Substitutions in a nanobody against a universally conserved protein from the TACK group

The target, a universally conserved protein from the TACK group of archaea, or possibly one domain of it: MEKRLRLPPRIKVLEALSAIADGRVRREGDHYVIVSSDGSRSYTVYLDEAKGLVYSNDNGTVYRGYVGYPIMAVLMMLGLLSFSKELSEGLRGIPWRELNEKYKNYSMVMDIIRRRIGEDKWPLYEKFIDEVLGELRKLNLRLMDKK

The starting nanobody (VHH): QVQLQESGGGLVQAGGSLRLSCAASGGTSLIAAMAWFRQAPGKAREFAAGILIASGITDYEDSVKGRFTISRDNAKNTMYLQMNSLKPEDTAVYYCAAAEYVRAGGLWREENYDYWGKGTQVTVSS

Backbone model:
Amino acid sequence: MEKRLRLPPRIKVLEALSAIADGRVRREGDHYVIVSSDGSRSYTVYLDEAKGLVYSNDNGTVYRGYVGYPIMAVLMMLGLLSFSKELSEGLRGIPWRELNEKYKNYSMVMDIIRRRIGEDKWPLYEKFIDEVLGELRKLNLRLMDKK
Amino acid sequence: QVQLQESGGGLVQAGGSLRLSCAASGGTSLIAAMAWFRQAPGKAREFAAGILIASGITDYEDSVKGRFTISRDNAKNTMYLQMNSLKPEDTAVYYCAAAEYVRAGGLWREENYDYWGKGTQVTVSS
């Protein structure tokens, strides 16, 4: 049985929305390529929807065993996870790699994003995150055995 | 505010074809999905065809698969429904709809659509 991927940190749901809003996700034949927020990295995602198998080479998926944001971005593009165009637009242009490397603390980066979004809209993002995490739990994704 | 305007409806003989258009205007940058719904006389409105804007993925109600094709011109913010091999059972008012939020697997769900056109009548005679 292939290894089940864990649920990601909450901030990674926002990173996935941001990747779509920035236009950093593209299809290349039978897989997808996701470019990092600063353009320095690219990630490859393969999906076997029928078997619930996924591959990605992002650090979260490879080293932490959770559903990384490149996987979530692909699933949102395919209609397999919920997607809000309005919420995604609020996350355009965020320098995720710079923030994550500078602070090395998801809670601190999340506070920065919360202040950017504002108190009136932030509850909409929290509800969206909860919804996506619930959908991911039901999908029961497993890591593809790439050789 | 998003506004949707349907056109291309009319009277056609069974076996014929029609092409419906839906022009979107206003705040169209927030649209995540568009769809065609139809309502026959005395019946509930039902999903006919839909498209996810970001991916271009389409879905169809079973009775129209193979006969109807949904497409979109991003430059013109216009969605089309090509209807071929029309049957009298296709007689309905056809509505264009748009959504800003699409739940997983929810393209066919009428409740996901925030904006609606006024509809265009399609009548298929025998």

Residues are numbered sequentially along each chain, without an antibody numbering scheme. All structures and effects described here were predicted by computer models, and none was checked by experiment.

The site centred on a target loop running from Gly79 to Ser84. Around it lay helical residues of the target: Ile20, Met76, Met77 and Leu78, the charged Lys85 and Glu86, and, later in the chain, Phe128, Glu131 and Glu135. The nanobody's CDR3 ran alongside the loop and reached Phe128, Glu131 and Glu135, while CDR2 faced Met77 and Leu78, and CDR1 faced Phe83 and Glu86. Each variant carried a single substitution and was compared with the best design so far, initially the starting nanobody.

1. Changing tyrosine 101 to glycine in CDR3 gave a variant predicted to bind far worse. The tyrosine had rested against the target's Ser82, Ser84 and Phe128 and made a hydrogen bond to Glu131. With glycine, no reliable complex could be modelled. Glycine removes the whole side chain and makes the backbone more flexible, so lost packing, a looser CDR3 or both could have been responsible. Tyr101 was retained.

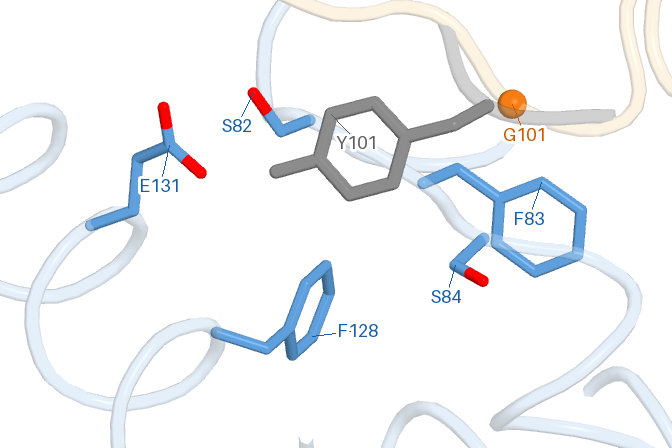
Tyrosine 101 to glycine, laid onto the earlier design's pose near target Ser82, Phe83, Ser84, Phe128 and Glu131, with the old side chain gray, the new residue orange and the target's residues blue. The close-ups each come from a single predicted structure, whose polar contacts are dashed; the discussion ignores those that don't recur across predictions.

2. With alanine 104 to arginine, also in CDR3, predicted affinity decreased sharply. The alanine had sat against the target's Leu80, Leu81 and Glu135, with its backbone hydrogen-bonded to Ser82. Arginine could in principle pair with Glu135, but the variant's position on the target was left uncertain. A long, charged side chain probably could not fit where a methyl group had met the leucines, and the alanine stayed.

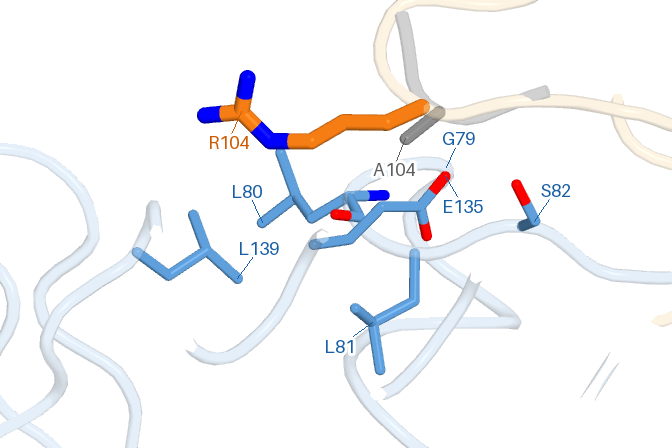
Alanine 104 to arginine, with target Gly79 through Ser82, Glu135 and Leu139.

3. The substitution of alanine 104 to threonine made the modelled interaction much weaker. Again there was no dependable binding geometry in which to look for the contacts with target Leu80, Leu81, Ser82 and Glu135. Threonine is only modestly larger than alanine, but it branches next to the backbone and carries a hydroxyl. Either crowding or a polar group beside the leucines could explain the result. It was not carried forward.

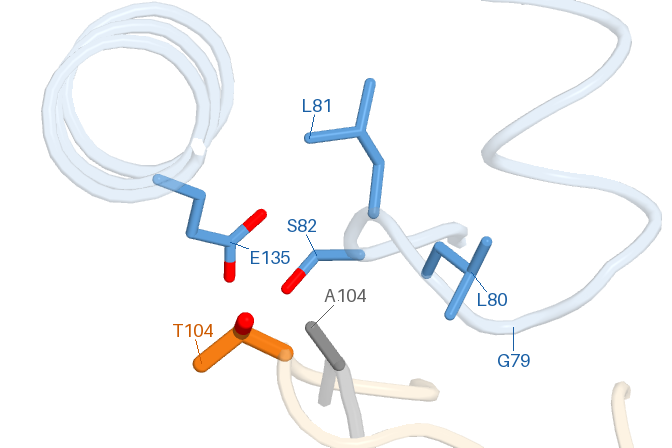
Alanine 104 to threonine, with target Gly79 through Ser82 and Glu135.

4. Changing glutamate 100 to leucine in CDR3 gave a variant predicted to bind better. The glutamate had shared a backbone hydrogen bond with the target's Lys85, but had also held its negative charge close to the target's Glu86. Leucine only brushed Phe83, Ser84 and Lys85, and the hydrogen bond was no longer seen. With so little new packing, the gain most likely came from relieving the repulsion between like charges. This variant became the best design so far.

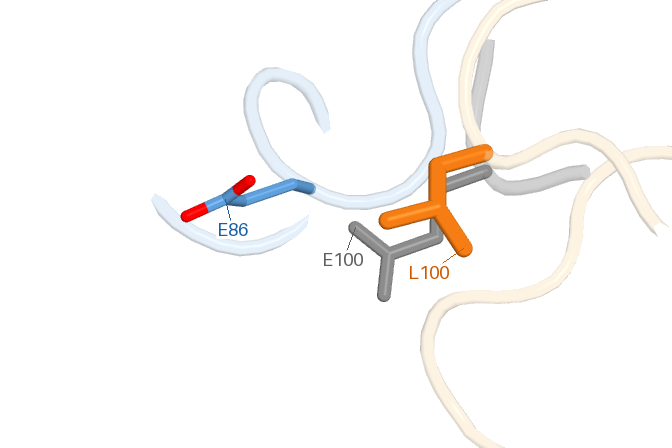
Glutamate 100 to leucine, with target Glu86.

5. With serine 55 to asparagine in CDR2, the modelled interaction became far weaker. The serine had lain against the target's Met77 and formed a hydrogen bond to its backbone. Asparagine can also make hydrogen bonds, yet no convincing complex emerged. Its larger amide side chain may have been too bulky for a position so close to the target's main chain. The substitution was dropped.

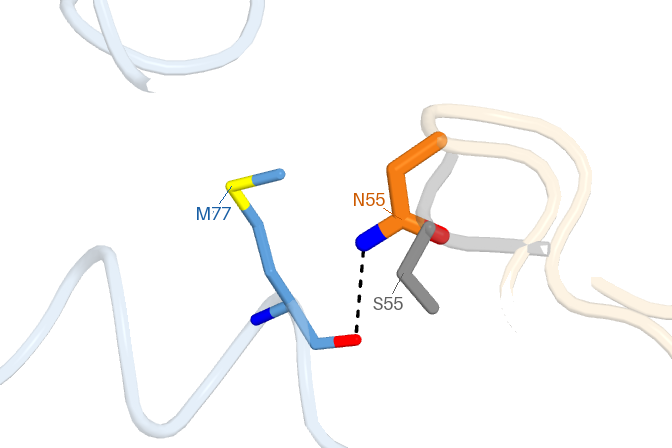
Serine 55 to asparagine, with target Met77.

6. Changing alanine 32 to tryptophan in CDR1 caused a large decrease in predicted affinity. The alanine had been in contact with the target's Phe83. Although aromatic rings often pack well together, the tryptophan variant could not be placed on the target with any certainty. A site already reached by a methyl group plausibly had no room for an indole ring, and Ala32 was kept.

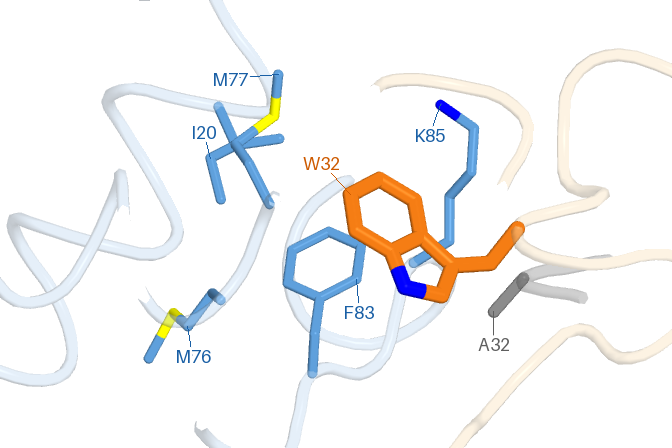
Alanine 32 to tryptophan, with target Ile20, Met76, Met77, Phe83 and Lys85.

7. With serine 55 to alanine, predicted affinity increased. Alanine gave up the hydrogen bond to the backbone of target Met77 but still packed against that residue. Elsewhere, the nanobody's Ala54 came into contact with Met77 and its Leu107 with target Gly79, while the backbone hydrogen bond between nanobody Gly105 and Gly79 disappeared. Together with the asparagine result, this suggested that a small nonpolar group suited the position better than a hydrogen-bonding one, perhaps by letting the neighbouring residues settle against the target. The best design so far now carried Ala55 and Leu100.

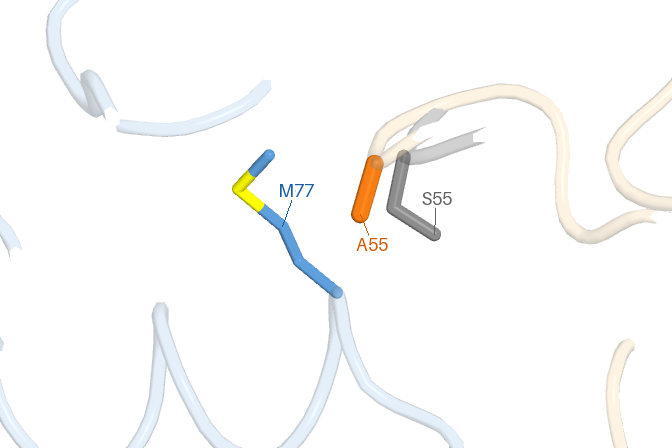
Serine 55 to alanine, with target Met77.

8. The substitution of alanine 104 to valine produced a variant predicted to bind much worse. In the best design so far, the alanine touched target Leu81 and hydrogen-bonded through its backbone to Ser82. Valine kept these interactions and also reached Leu80 and Glu135, but the nanobody's Leu107 lost contact with Gly79. The branched side chain may have nudged CDR3 out of place, so touching more of the target did not mean a better fit. Since valine resembles threonine in shape but has no hydroxyl, bulk was the likelier problem for both. Ala104 remained.

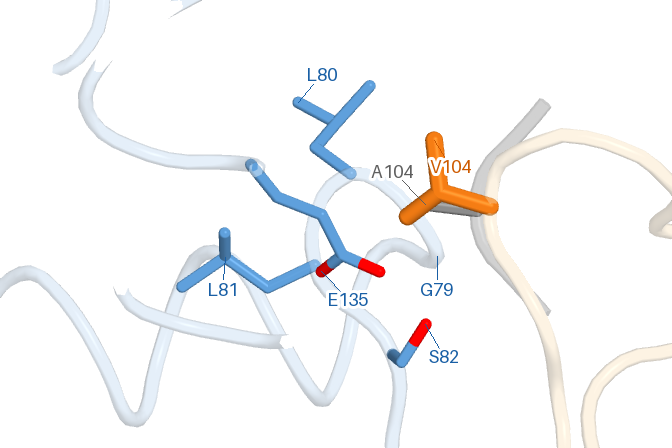
Alanine 104 to valine, with target Gly79 through Ser82 and Glu135.

9. Changing alanine 104 to phenylalanine weakened the modelled interaction greatly. Where alanine had fitted against target Leu81 and bonded to Ser82, the aromatic ring left the variant without a well-defined placement. Charged, polar, aliphatic and aromatic replacements had now all fared badly here. All were larger than alanine, which pointed to a limit on space more than to a chemical preference. The variant was set aside.

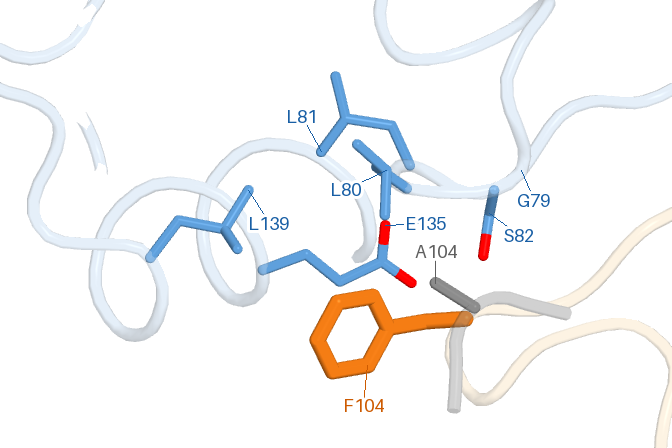
Alanine 104 to phenylalanine, with target Gly79 through Ser82, Glu135 and Leu139.

10. With valine 102 to alanine in CDR3, predicted affinity decreased steeply. The position's backbone hydrogen bond with target Phe83 survived, so its own contacts did not explain the loss. Elsewhere, nanobody Gly105 regained its backbone bond with target Gly79, while Ala54 lost contact with Met77 and Leu107 with Gly79, reversing the shifts that had accompanied Ala55. Valine favours an extended backbone and may have helped hold CDR3 in shape along the target loop. It was left in place.

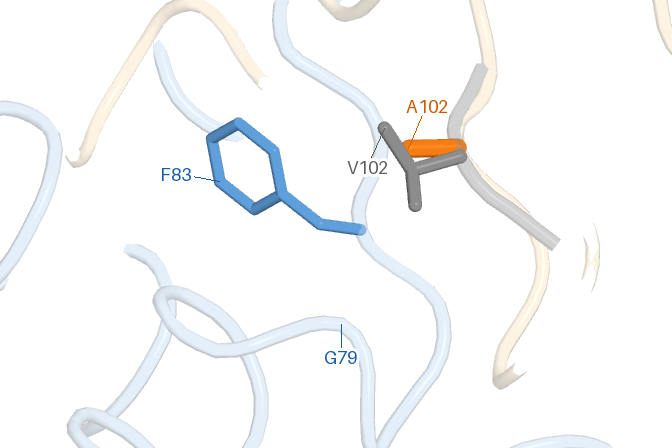
Valine 102 to alanine, with target Gly79 and Phe83.

11. Changing alanine 54 to leucine in CDR2 made the modelled interaction stronger. Alanine had reached only the target's Met77, whereas leucine packed against Ile20 and Phe83 as well. These target residues form a nonpolar patch, and the longer side chain appeared to cover surface that the methyl group had left open. Leu54 joined Ala55 and Leu100 in the best design so far.

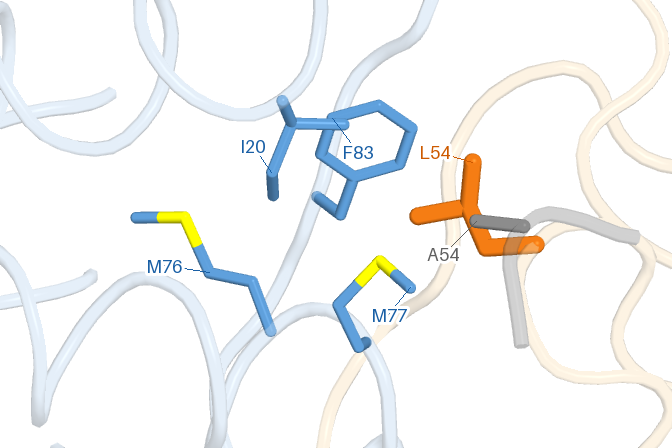
Alanine 54 to leucine, with target Ile20, Met76, Met77 and Phe83.

12. With tyrosine 101 to isoleucine, predicted affinity was essentially unchanged. The tyrosine had packed against target Ser82, Ser84, Phe128 and Glu131 and hydrogen-bonded to Glu131, while isoleucine touched only Ser84. Neither the ring nor its hydroxyl therefore seemed essential in this design. Glycine had been tried in an earlier background, but the contrast suggested that the position needed a substantial side chain, possibly to steady the loop, more than any particular contact. With no gain from the substitution, Tyr101 stayed.

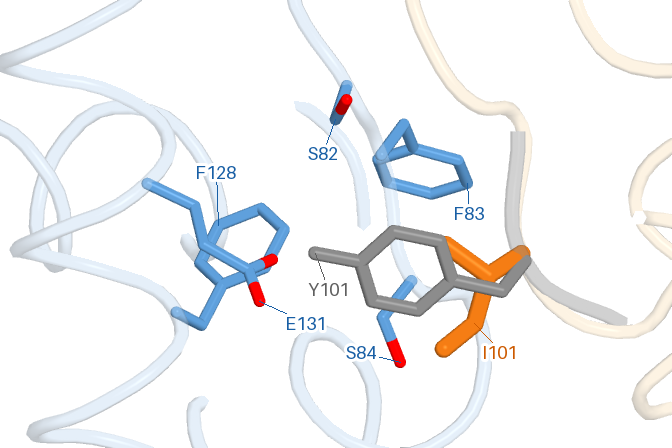
Tyrosine 101 to isoleucine, with target Ser82, Phe83, Ser84, Phe128 and Glu131.

13. The substitution of arginine 103 to phenylalanine in CDR3 left the nanobody predicted to bind far worse. The arginine had formed a salt bridge with the target's Glu131, and the variant yielded no trustworthy complex. Phenylalanine cannot pair with a carboxylate and would present a nonpolar ring to an acidic surface that also includes Glu135. Loss of the charge pairing was the likely cause, although this one replacement could not separate charge from shape. Arg103 was retained.

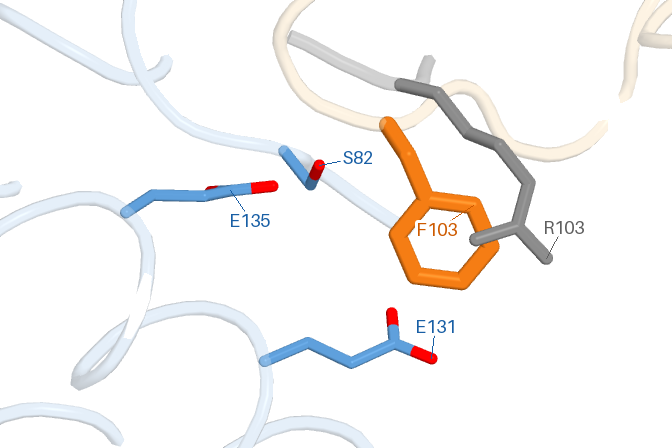
Arginine 103 to phenylalanine, laid onto the earlier design's pose, with target Ser82, Glu131 and Glu135.

14. Changing leucine 30 to histidine in CDR1 decreased predicted affinity. Leucine had lain against the target's Lys85 and Glu86, while histidine kept only the contact with Glu86. Although both target residues are charged, their side chains include nonpolar carbon stretches on which a leucine can rest. The more polar, rigid histidine ring probably covered these less well, and it was not adopted.

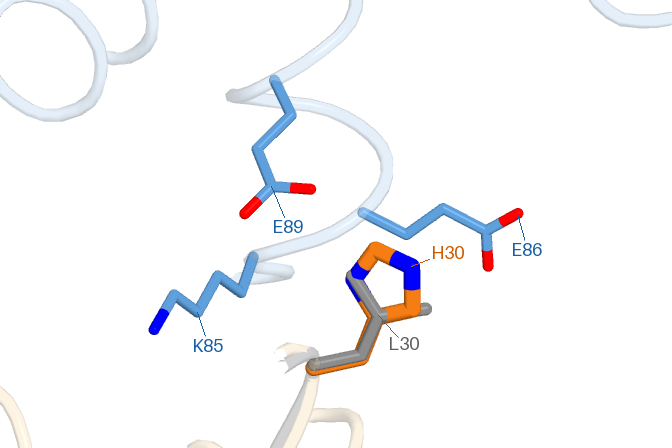
Leucine 30 to histidine, with target Lys85, Glu86 and Glu89.

15. With leucine 54 to serine, the modelled interaction grew much weaker. Leucine had been seated against target Ile20, Met77 and Phe83, whereas serine merely grazed these residues and Lys85. In CDR3, Val102 also lost a backbone hydrogen bond to target Ser82, and Leu107 lost contact with Gly79. Alanine, leucine and serine together supported the idea that this patch favours a sizeable hydrophobic side chain, which may also help position the rest of the interface. Leu54 was kept.

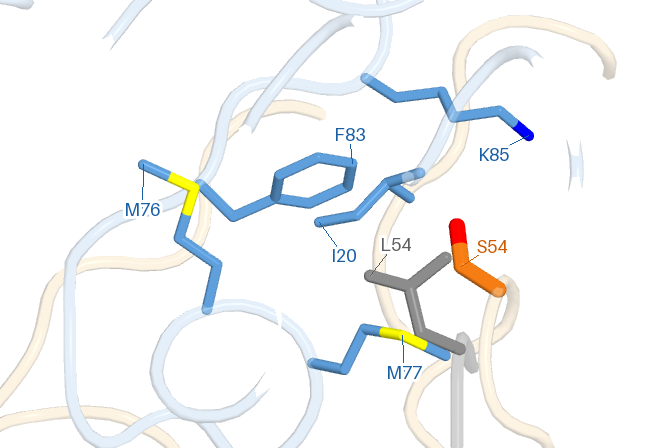
Leucine 54 to serine, with target Ile20, Met76, Met77, Phe83 and Lys85.

16. Changing isoleucine 57 to tryptophan in CDR2 gave a variant predicted to bind worse. Isoleucine had packed against the target's Leu78, but tryptophan found no consistent contact with the target. The broad ring presumably could not occupy the same space, so a larger hydrophobic residue ended up providing less packing. Ile57 remained.

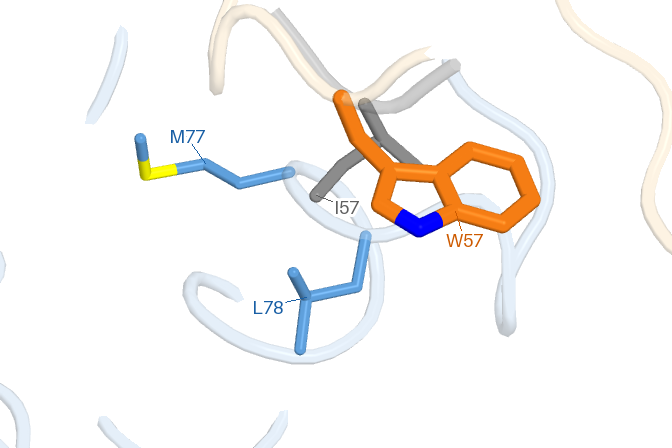
Isoleucine 57 to tryptophan, with target Met77 and Leu78.

The best design overall was the one reached in variant 11, combining glutamate 100 to leucine, serine 55 to alanine and alanine 54 to leucine. It was predicted to bind far better than the starting nanobody, and its interface was modelled with confidence.

Its sequence: QVQLQESGGGLVQAGGSLRLSCAASGGTSLIAAMAWFRQAPGKAREFAAGILILAGITDYEDSVKGRFTISRDNAKNTMYLQMNSLKPEDTAVYYCAAALYVRAGGLWREENYDYWGKGTQVTVSS

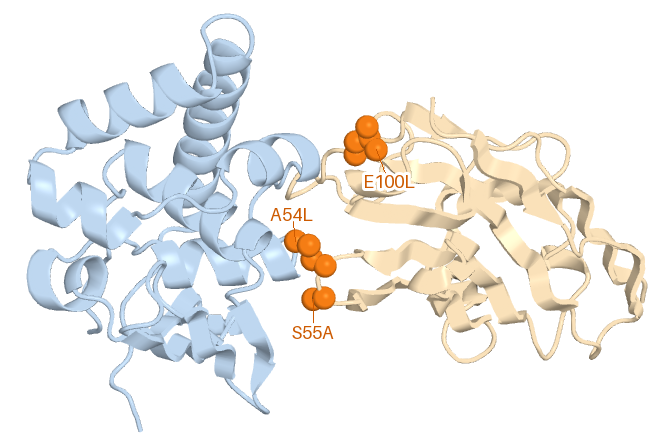
The whole final complex, with the target pale blue, the nanobody pale orange and the side chains that differ from the start as orange spheres.

For this target, the predictions favoured a binder whose CDR3 followed the Gly79 to Ser84 loop closely. Nanobody Val102 and Ala104 supplied backbone hydrogen bonds, Val102 to Ser82 and Phe83 and Ala104 to Ser82, while Leu107 rested on Gly79. Position 102 did better with valine than alanine, and position 104 needed to stay small beside target Leu80 and Leu81. Position 101 accepted tyrosine or isoleucine but not glycine. On charge, the models favoured arginine at 103 opposite target Glu131 and an uncharged residue at 100 near Glu86.

In the other loops, the predictions favoured nonpolar side chains sized to their sites: leucine at 54 on the target's Ile20, Met77 and Phe83, alanine at 55 against Met77, isoleucine at 57 on Leu78, alanine at 32 against Phe83 and leucine at 30 across Lys85 and Glu86. They argued against added bulk at 32, 55, 57 and 104, polar replacements at 30 and 54, an acidic residue at 100, and giving up the salt bridge from 103.